The site on this target, the ribonuclease P protein component of a Flavobacteriaceae bacterium, poses a mixed chemical problem. Leucine and phenylalanine side chains lie among arginines, lysines and acidic residues, so a binder must cover greasy surface while accommodating charges of both signs. The structures here are modelled, and every effect on binding is a computed judgement of the interface, with nothing measured.

Target sequence: MSVILSSNNKLKSAKTIDLLFSKGKYLKVPGFSLVYLKQQKKNPCGLCVGFSVGKKNQALAVNRNKTKRLMRESFRLCSGAVLNSKKTYYNLMFLCLESNPPSFSVVSDKIKSLLLSFAEAIKND

Starting nanobody: QVQLVESGGGLVQAGGSLRLSCTASGRTSDIFLRAWFRQAPGKEREFLATVSLDDGSTYYMDSVKGRFTISRDKGKNTVYLQMDSLKPEDTAVYYCTASEEDSDDGLYWGQGTQVTVSS

The predicted pose of the binder on its target:
């Protein structure tokens, strides 16, 4: 069962997350972004992925958690097909900039689009 | 703990139709997404379609959009995959999945059901 995100692929370190936002490269589609950075030391699990919604965008924590859950599951479902099971050593953060939780179908489309752009951006690494 | 059982697979001629079913049992109260994958011989598992149990919205990968329809019967904890205009390329084992709220451990998977499309 290849390239399905597990708990071992979560971004966990505040230091790593700070570096990702300060030095990472951004890919954007309307209402969503992906910031990514090549790992300096390769994590044995390959990808480390996080999902974020800013308080300025969605003030209620229940809404932010719902949106993050939708992004996480969209990534889990779509990532294998897009990344072709290739192990990659990147830190990723998906960002939702919408003011209300989008529908699952909108989230899935945006996550797939960002993943396709990411795969294209890193194909020569 | 959630158990998923697929049914409805079989042999069908190209251009034909099949309807797959997947029934969930066990502790299903925290399941918020149901989905279908398939795996052809020698290939990676391929995500096909999903339905949100929270709002009913659906999402389809381009390979099946317009030909396959995911639907659900909430009262029976059952999701369906209606497959129309079947092609030999659709030959695969089809798996249903369930996504649990706040789970980091991935998806629940069924055992799979074989679909074979003859030319």
């Amino acid at each position: 069962m290849s390239v399905i995100l597990s708990s071992n692929n979560k971004l966990k370190s505040a230091k790593t997350i700070d570096l990702l936002f300060s030095k990472g490269k951004y890919l954007k589609v309307p209402g969503f972004s992906l910031v990514y950075l090549k790992q300096q030391k390769k994590n044995p699990c390959g990808l480390c992925v996080g999902f974020s919604v800013g308080k300025k965008n969605q003030a209620l924590a229940v809404n932010r958690n719902k949106t993050k859950r939708l992004m996480r599951e969209s990534f889990r479902l779509c990532s294998g097909a897009v990344l072709n099971s290739k192990k990659t050593y990147y830190n990723l953060m998906f960002l939702c900039l919408e003011s209300n939780p989008p529908s699952f179908s909108v989230v899935s489309d945006k996550i797939k689009s960002l993943l396709l752009s990411f795969a294209e951006a890193i194909k020569n690494d | 703990q959630v158990q998923l059982v697929e049914s409805g697979g079989g042999l069908v001629q190209a251009g034909g139709s099949l309807r797959l079913s997947c029934t969930a049992s066990g502790r299903t109260s925290d399941i918020f997404l149901r989905a279908w994958f398939r795996q052809a011989p020698g290939k990676e598992r391929e995500f096909l379609a999903t339905v949100s149990l929270d709002d009913g919205s659906t999402y389809y990968m381009d390979s099946v959009k317009g030909r396959f329809t995911i639907s659900r019967d909430k009262g029976k904890n059952t999701v369906y995959l209606q497959m129309d205009s079947l092609k030999p390329e659709d030959t695969a084992v089809y798996y249903c999945t369930a996504s649990e709220e706040d789970s980091d451990d991935g998806l629940y998977w069924g055992q799979g059901t074989q679909v074979t499309v003859s030319s």

Numbering runs sequentially along each chain rather than by an antibody scheme. Each step edits the baseline, the best nanobody so far.

## Step 1: CDR3 serines

Ser99 to Asp with Ser103 to Tyr makes predicted affinity far lower. The binder's Ser99 hydrogen-bonds to target Glu73, and its Ser103 backbone to target Arg76; the variant cannot be placed confidently. An aspartate facing a glutamate may be repelled, but the edits cannot be separated.

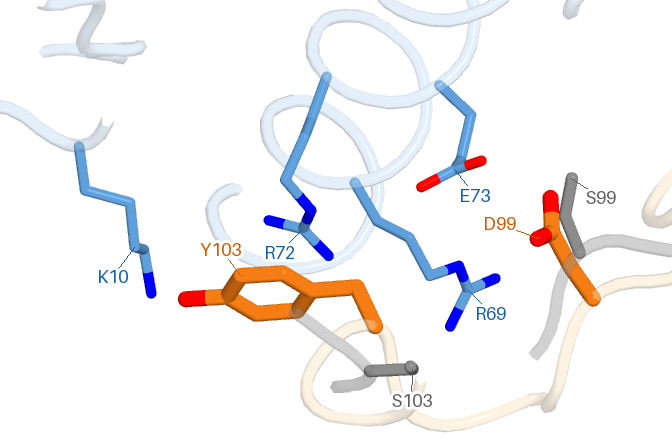
Ser99 to Asp and Ser103 to Tyr, overlaid on the earlier pose near target Arg69 and Glu73, with old side chains gray, new ones orange and target residues blue. Here and below, any dashes link polar atoms that lie close in one sampled model; only those that persist from model to model count as bonds in the text.

## Step 2: Position 57

Ser57 to Thr reduces predicted binding. The CDR2 serine only grazes target Ser103, Phe104 and Ser105, and threonine leaves the pose uncertain. Perhaps a branched side chain fits poorly here.

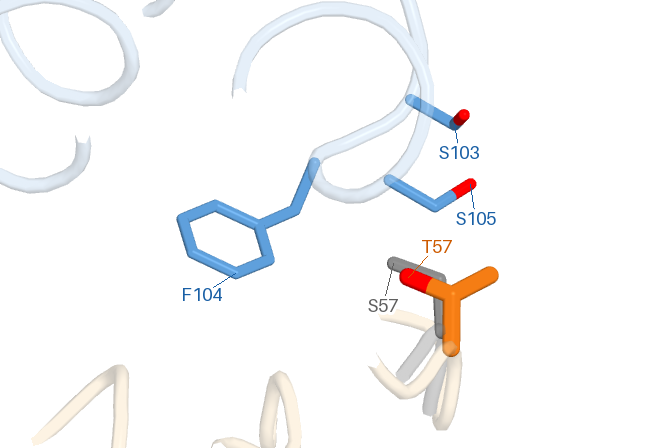
Ser57 to Thr beside target Ser103, Phe104 and Ser105.

## Step 3: Position 59

Tyr59 to Phe improves the modelled interface and enters the baseline. Both CDR2 rings lie against target Ser108, Asp109 and Lys112, and binder Phe32 now also reaches target Leu70. The hydroxyl may have cost more to shield from water than it returned.

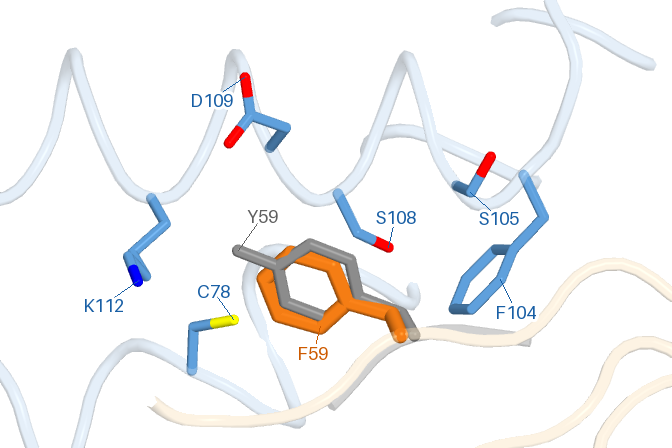
Tyr59 to Phe near target Ser108, Asp109 and Lys112.

## Step 4: Positions 104 and 106

With Asp104 to Gln and Gly106 to Ile, predicted affinity is lower. The binder's Asp104 salt bridge to target Lys10 gives way to glutamine resting on target Arg72. Both new CDR3 residues make backbone hydrogen bonds to target Arg76, but binder Leu107 leaves target Leu77. The gains apparently fail to repay the lost charge pair and hydrophobic contact.

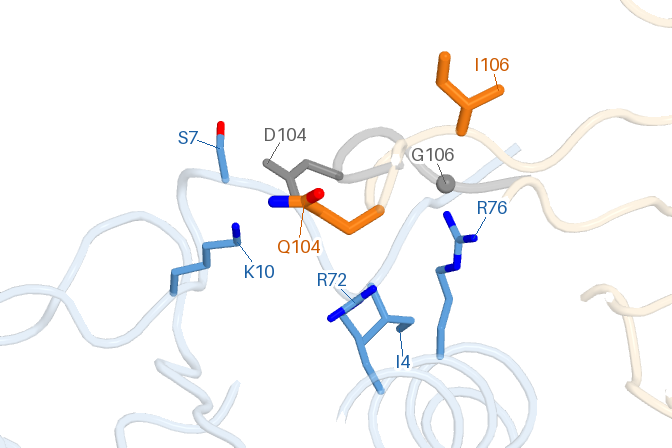
Asp104 to Gln and Gly106 to Ile near target Lys10, Arg72 and Arg76.

## Step 5: Position 33

Leu33 to Phe is predicted to be severely damaging. The CDR1 leucine nestles against target Glu73 and Phe104, whereas the variant has no reliable pose. The ring is probably too large for that space.

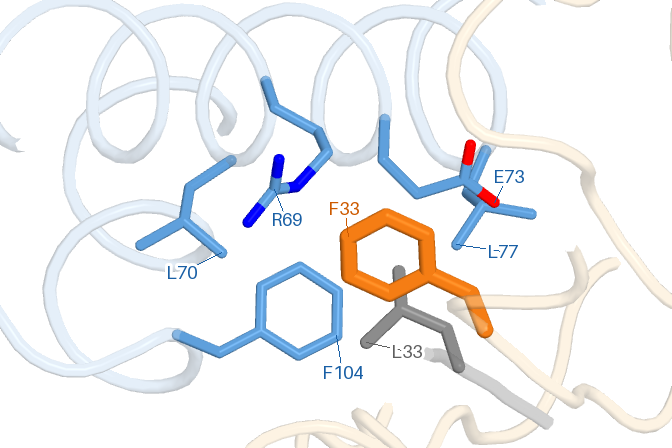
Leu33 to Phe near target Glu73, Leu77 and Phe104.

## Step 6: Position 59

After Phe59 to Ser, the modelled interface deteriorates sharply, and the binding geometry becomes uncertain. Serine presumably cannot replace the broad face that the ring presents to target Ser108, Asp109 and Lys112.

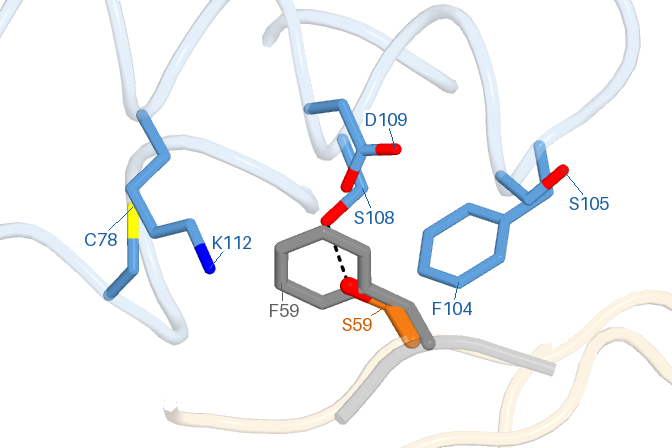
Phe59 to Ser beside target Ser108, Asp109 and Lys112.

## Step 7: Positions 33 and 100

Leu33 to Ile with Glu100 to Lys gives higher predicted affinity, and both carry forward. Isoleucine keeps leucine's contacts with target Glu73 and Phe104, neither residue at binder position 100 steadily touches the target, and binder Phe32 loses target Leu70. These contacts do not explain the gain, and neither edit can claim it alone.

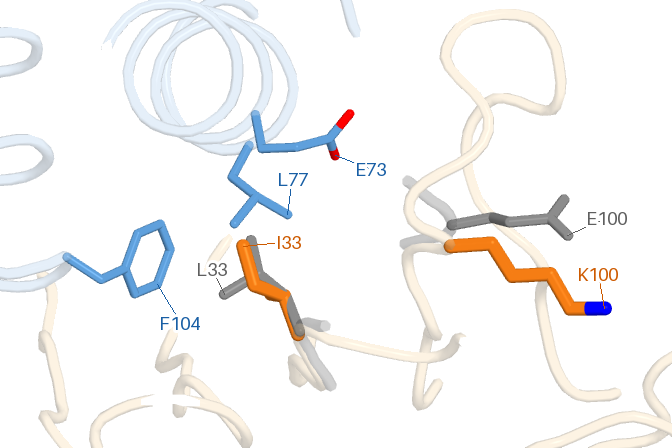
Leu33 to Ile and Glu100 to Lys, with target Glu73, Leu77 and Phe104.

## Step 8: Position 59

Phe59 to Tyr reduces predicted binding. The ring still meets target Ser108, Asp109 and Lys112, and binder Ser57 even gains a hydrogen bond to the target's Phe104 backbone. The preference for phenylalanine agrees with step 3, although the contacts give no reason for it.

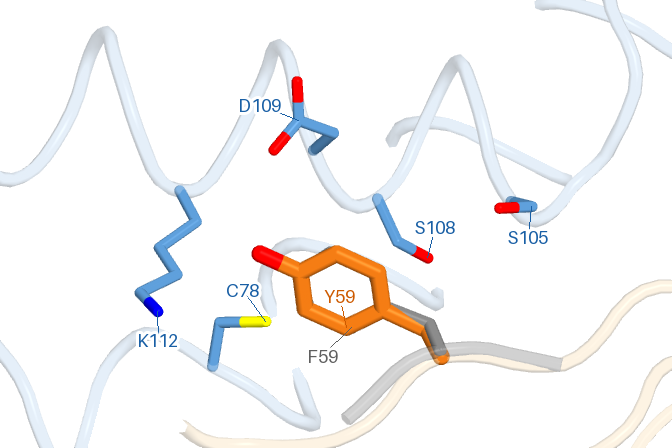
Phe59 to Tyr near target Ser108, Asp109 and Lys112.

## Step 9: Positions 33 and 99

Ile33 to Leu with Ser99 to Asp leaves predicted affinity much lower. Leucine retains target Glu73 and Phe104, but aspartate loses the serine's hydrogen bond and hardly reaches Glu73. New contacts from binder Phe59 to target Cys78 and binder Ser103 to target Arg76 do not compensate. Since leucine served in earlier baselines, charge repulsion is the likelier cause, though it is not isolated.

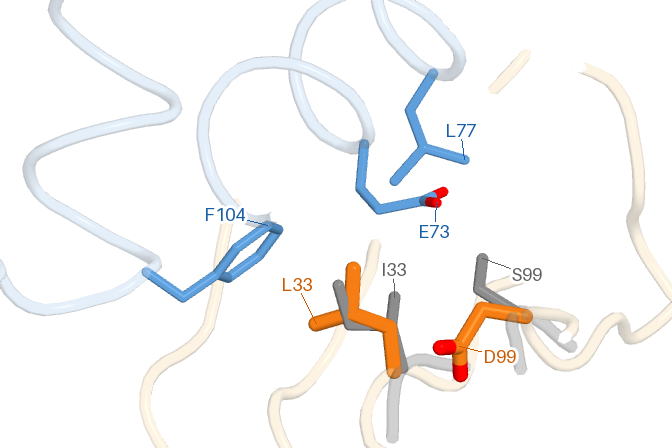
Ile33 to Leu and Ser99 to Asp near target Glu73 and Phe104.

## Step 10: Position 54

Asp54 to Tyr greatly reduces predicted binding, leaving no trustworthy pose. This CDR2 aspartate paired with target Arg69 in the starting design but has no steady contact in the baseline. Its charge may still suit the basic surroundings, or tyrosine may be too bulky.

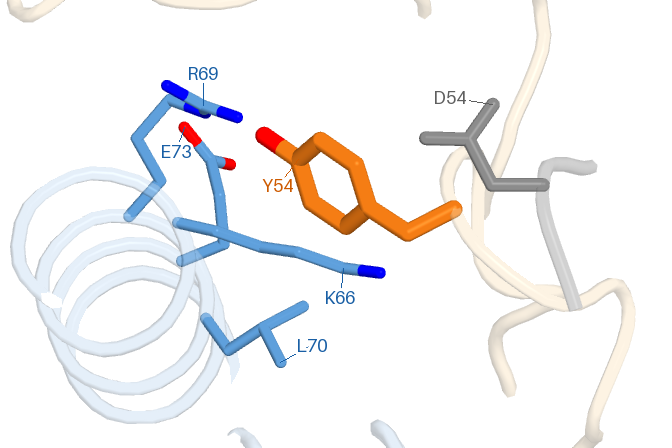
Asp54 to Tyr near target Lys66 and Arg69.

## Step 11: Position 34

Arg34 to Met is predicted to be advantageous and joins the baseline. Neither side chain makes lasting contact with the target, so any explanation is indirect. Methionine might pack better within the nanobody and support CDR1.

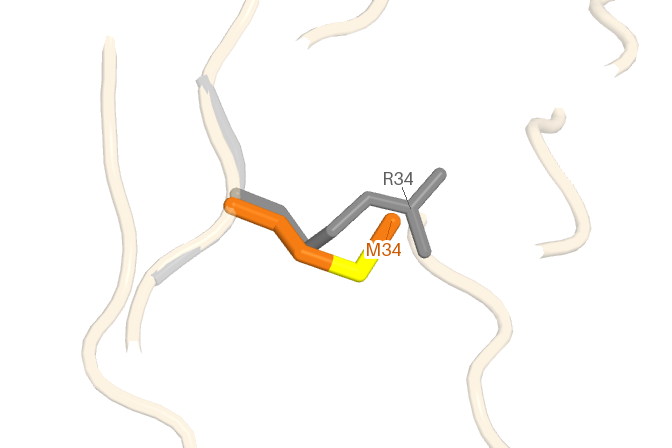
Arg34 to Met, with no target residue close enough to draw.

## Step 12: Position 52

For Ser52 to Arg, predicted affinity is far lower. The small CDR2 serine sits against target Phe104, while the arginine variant has no dependable placement. A long cation plausibly crowds this spot and is repelled by target Lys66 and Arg69.

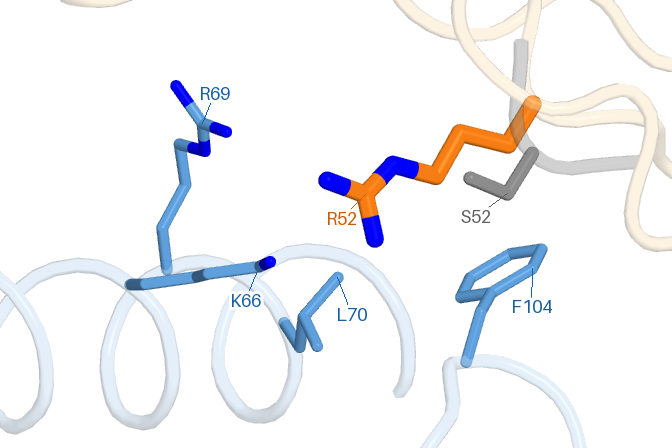
Ser52 to Arg near target Lys66, Arg69 and Phe104.

## Step 13: Position 52

Ser52 to Gly makes the modelled interface deteriorate. Glycine only brushes target Phe104, where serine made proper contact. Together with step 12, this suggests a space that needs filling, but only by something small.

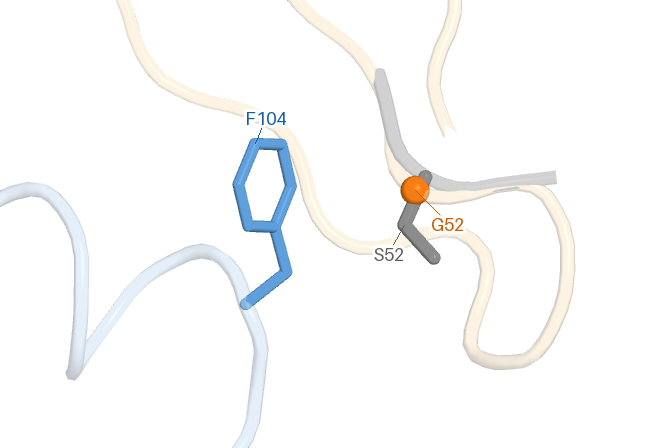
Ser52 to Gly beside target Phe104.

## Step 14: Positions 32 and 57

Phe32 to Gly with Ser57 to Trp is predicted to be very damaging, and the pose becomes doubtful. In the baseline, binder Phe32 covers target Arg69 and Glu73, while Ser57 hydrogen-bonds to the target backbone at Phe104 and Ser105. Removing the ring or replacing the hydroxyl with bulk could each be responsible.

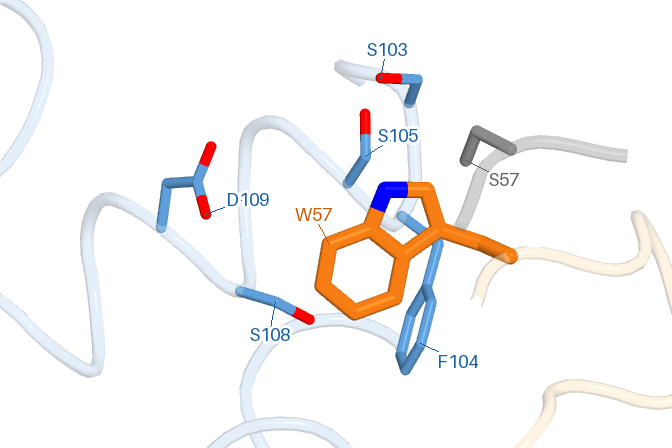
Ser57 to Trp near target Ser103, Phe104 and Ser105.

## Step 15: Positions 32 and 99

With Phe32 to Arg and Ser99 to Thr, predicted binding is strongly reduced. The new arginine fails to hold the ring's contacts with target Arg69 and Glu73, perhaps repelled by the former. Threonine still touches Glu73 but loses the hydrogen bond. Either loss may matter, and a new contact from binder Asp104 to target Ser6 does not offset them.

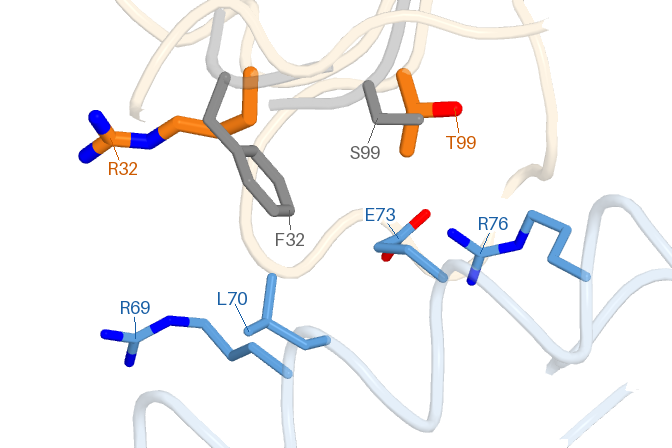
Phe32 to Arg and Ser99 to Thr near target Arg69 and Glu73.

## Step 16: Positions 59 and 107

Phe59 to Gln with Leu107 to Thr gives much lower predicted affinity. Glutamine hydrogen-bonds to target Ser108 and Asp109 but loses Lys112; threonine hydrogen-bonds to target Arg76 but loses Leu77. Binder Asp104 rests more fully on target Lys10, while binder Thr58 loses its backbone bond to target Ser105. The new polar bonds seem poor substitutes for hydrophobic packing.

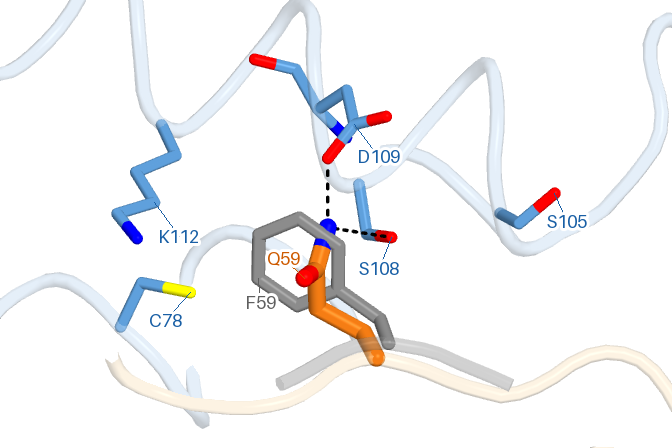
Phe59 to Gln beside target Ser108, Asp109 and Lys112.

## Step 17: Positions 35 and 59

Ala35 to Leu with Phe59 to Tyr makes the modelled interface deteriorate badly. The alanine just skims target Leu77 and the phenylalanine lies on target Ser108, Asp109 and Lys112, but the variant cannot be positioned with confidence. Tyrosine alone cost less in step 8, so crowding by leucine may add to the loss.

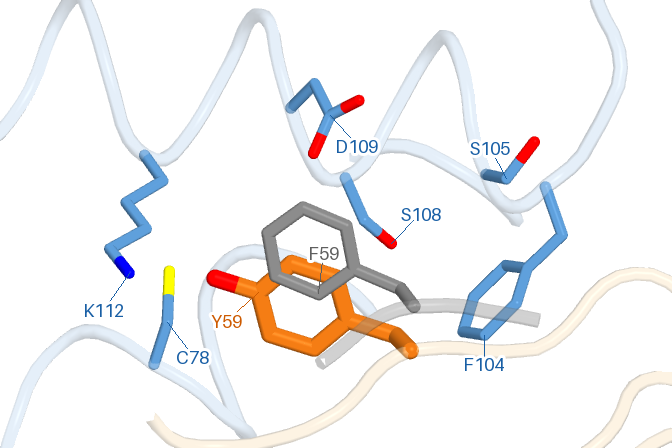
Phe59 to Tyr near target Ser108, Asp109 and Lys112.

## What the target wants

The best design is the baseline from step 11, carrying Leu33 to Ile, Arg34 to Met, Tyr59 to Phe and Glu100 to Lys. Its interface is confidently modelled, and its predicted affinity is far higher than at the start.

Final nanobody: QVQLVESGGGLVQAGGSLRLSCTASGRTSDIFIMAWFRQAPGKEREFLATVSLDDGSTFYMDSVKGRFTISRDKGKNTVYLQMDSLKPEDTAVYYCTASKEDSDDGLYWGQGTQVTVSS

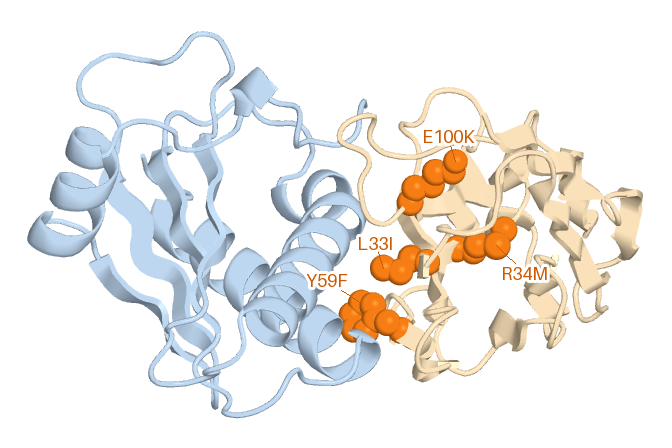
The final complex, with the target pale blue, the binder pale orange and side chains that differ from the start as orange spheres.

The predictions favor a closely fitted, largely hydrophobic cover over target Leu77 and Phe104, supplied by binder Ile33, Phe37, Phe47, Thr50 and Leu107. Position 33 suits a branched aliphatic side chain. On either side, they favor phenylalanine at binder position 59, against target Ser108, Asp109 and Lys112, and keeping binder Phe32 over target Arg69 and Glu73. Methionine is preferred to arginine at binder position 34, away from the interface.

The best model also keeps small serines at binder positions 52, against target Phe104; 57, bonded to the target backbone; and 99, bonded to target Glu73. Binder Asp104 and Asp62 pair with target Lys10 and Lys112, respectively. Evidence for positions 32, 99, 104 and 107 comes only from paired edits, and Phe37, Phe47, Thr50 and Asp62 were never varied.

The predictions argue against extra bulk at binder positions 33, 52, 54 and 57, against placing like charges together, and against trading hydrophobic packing for additional hydrogen bonds.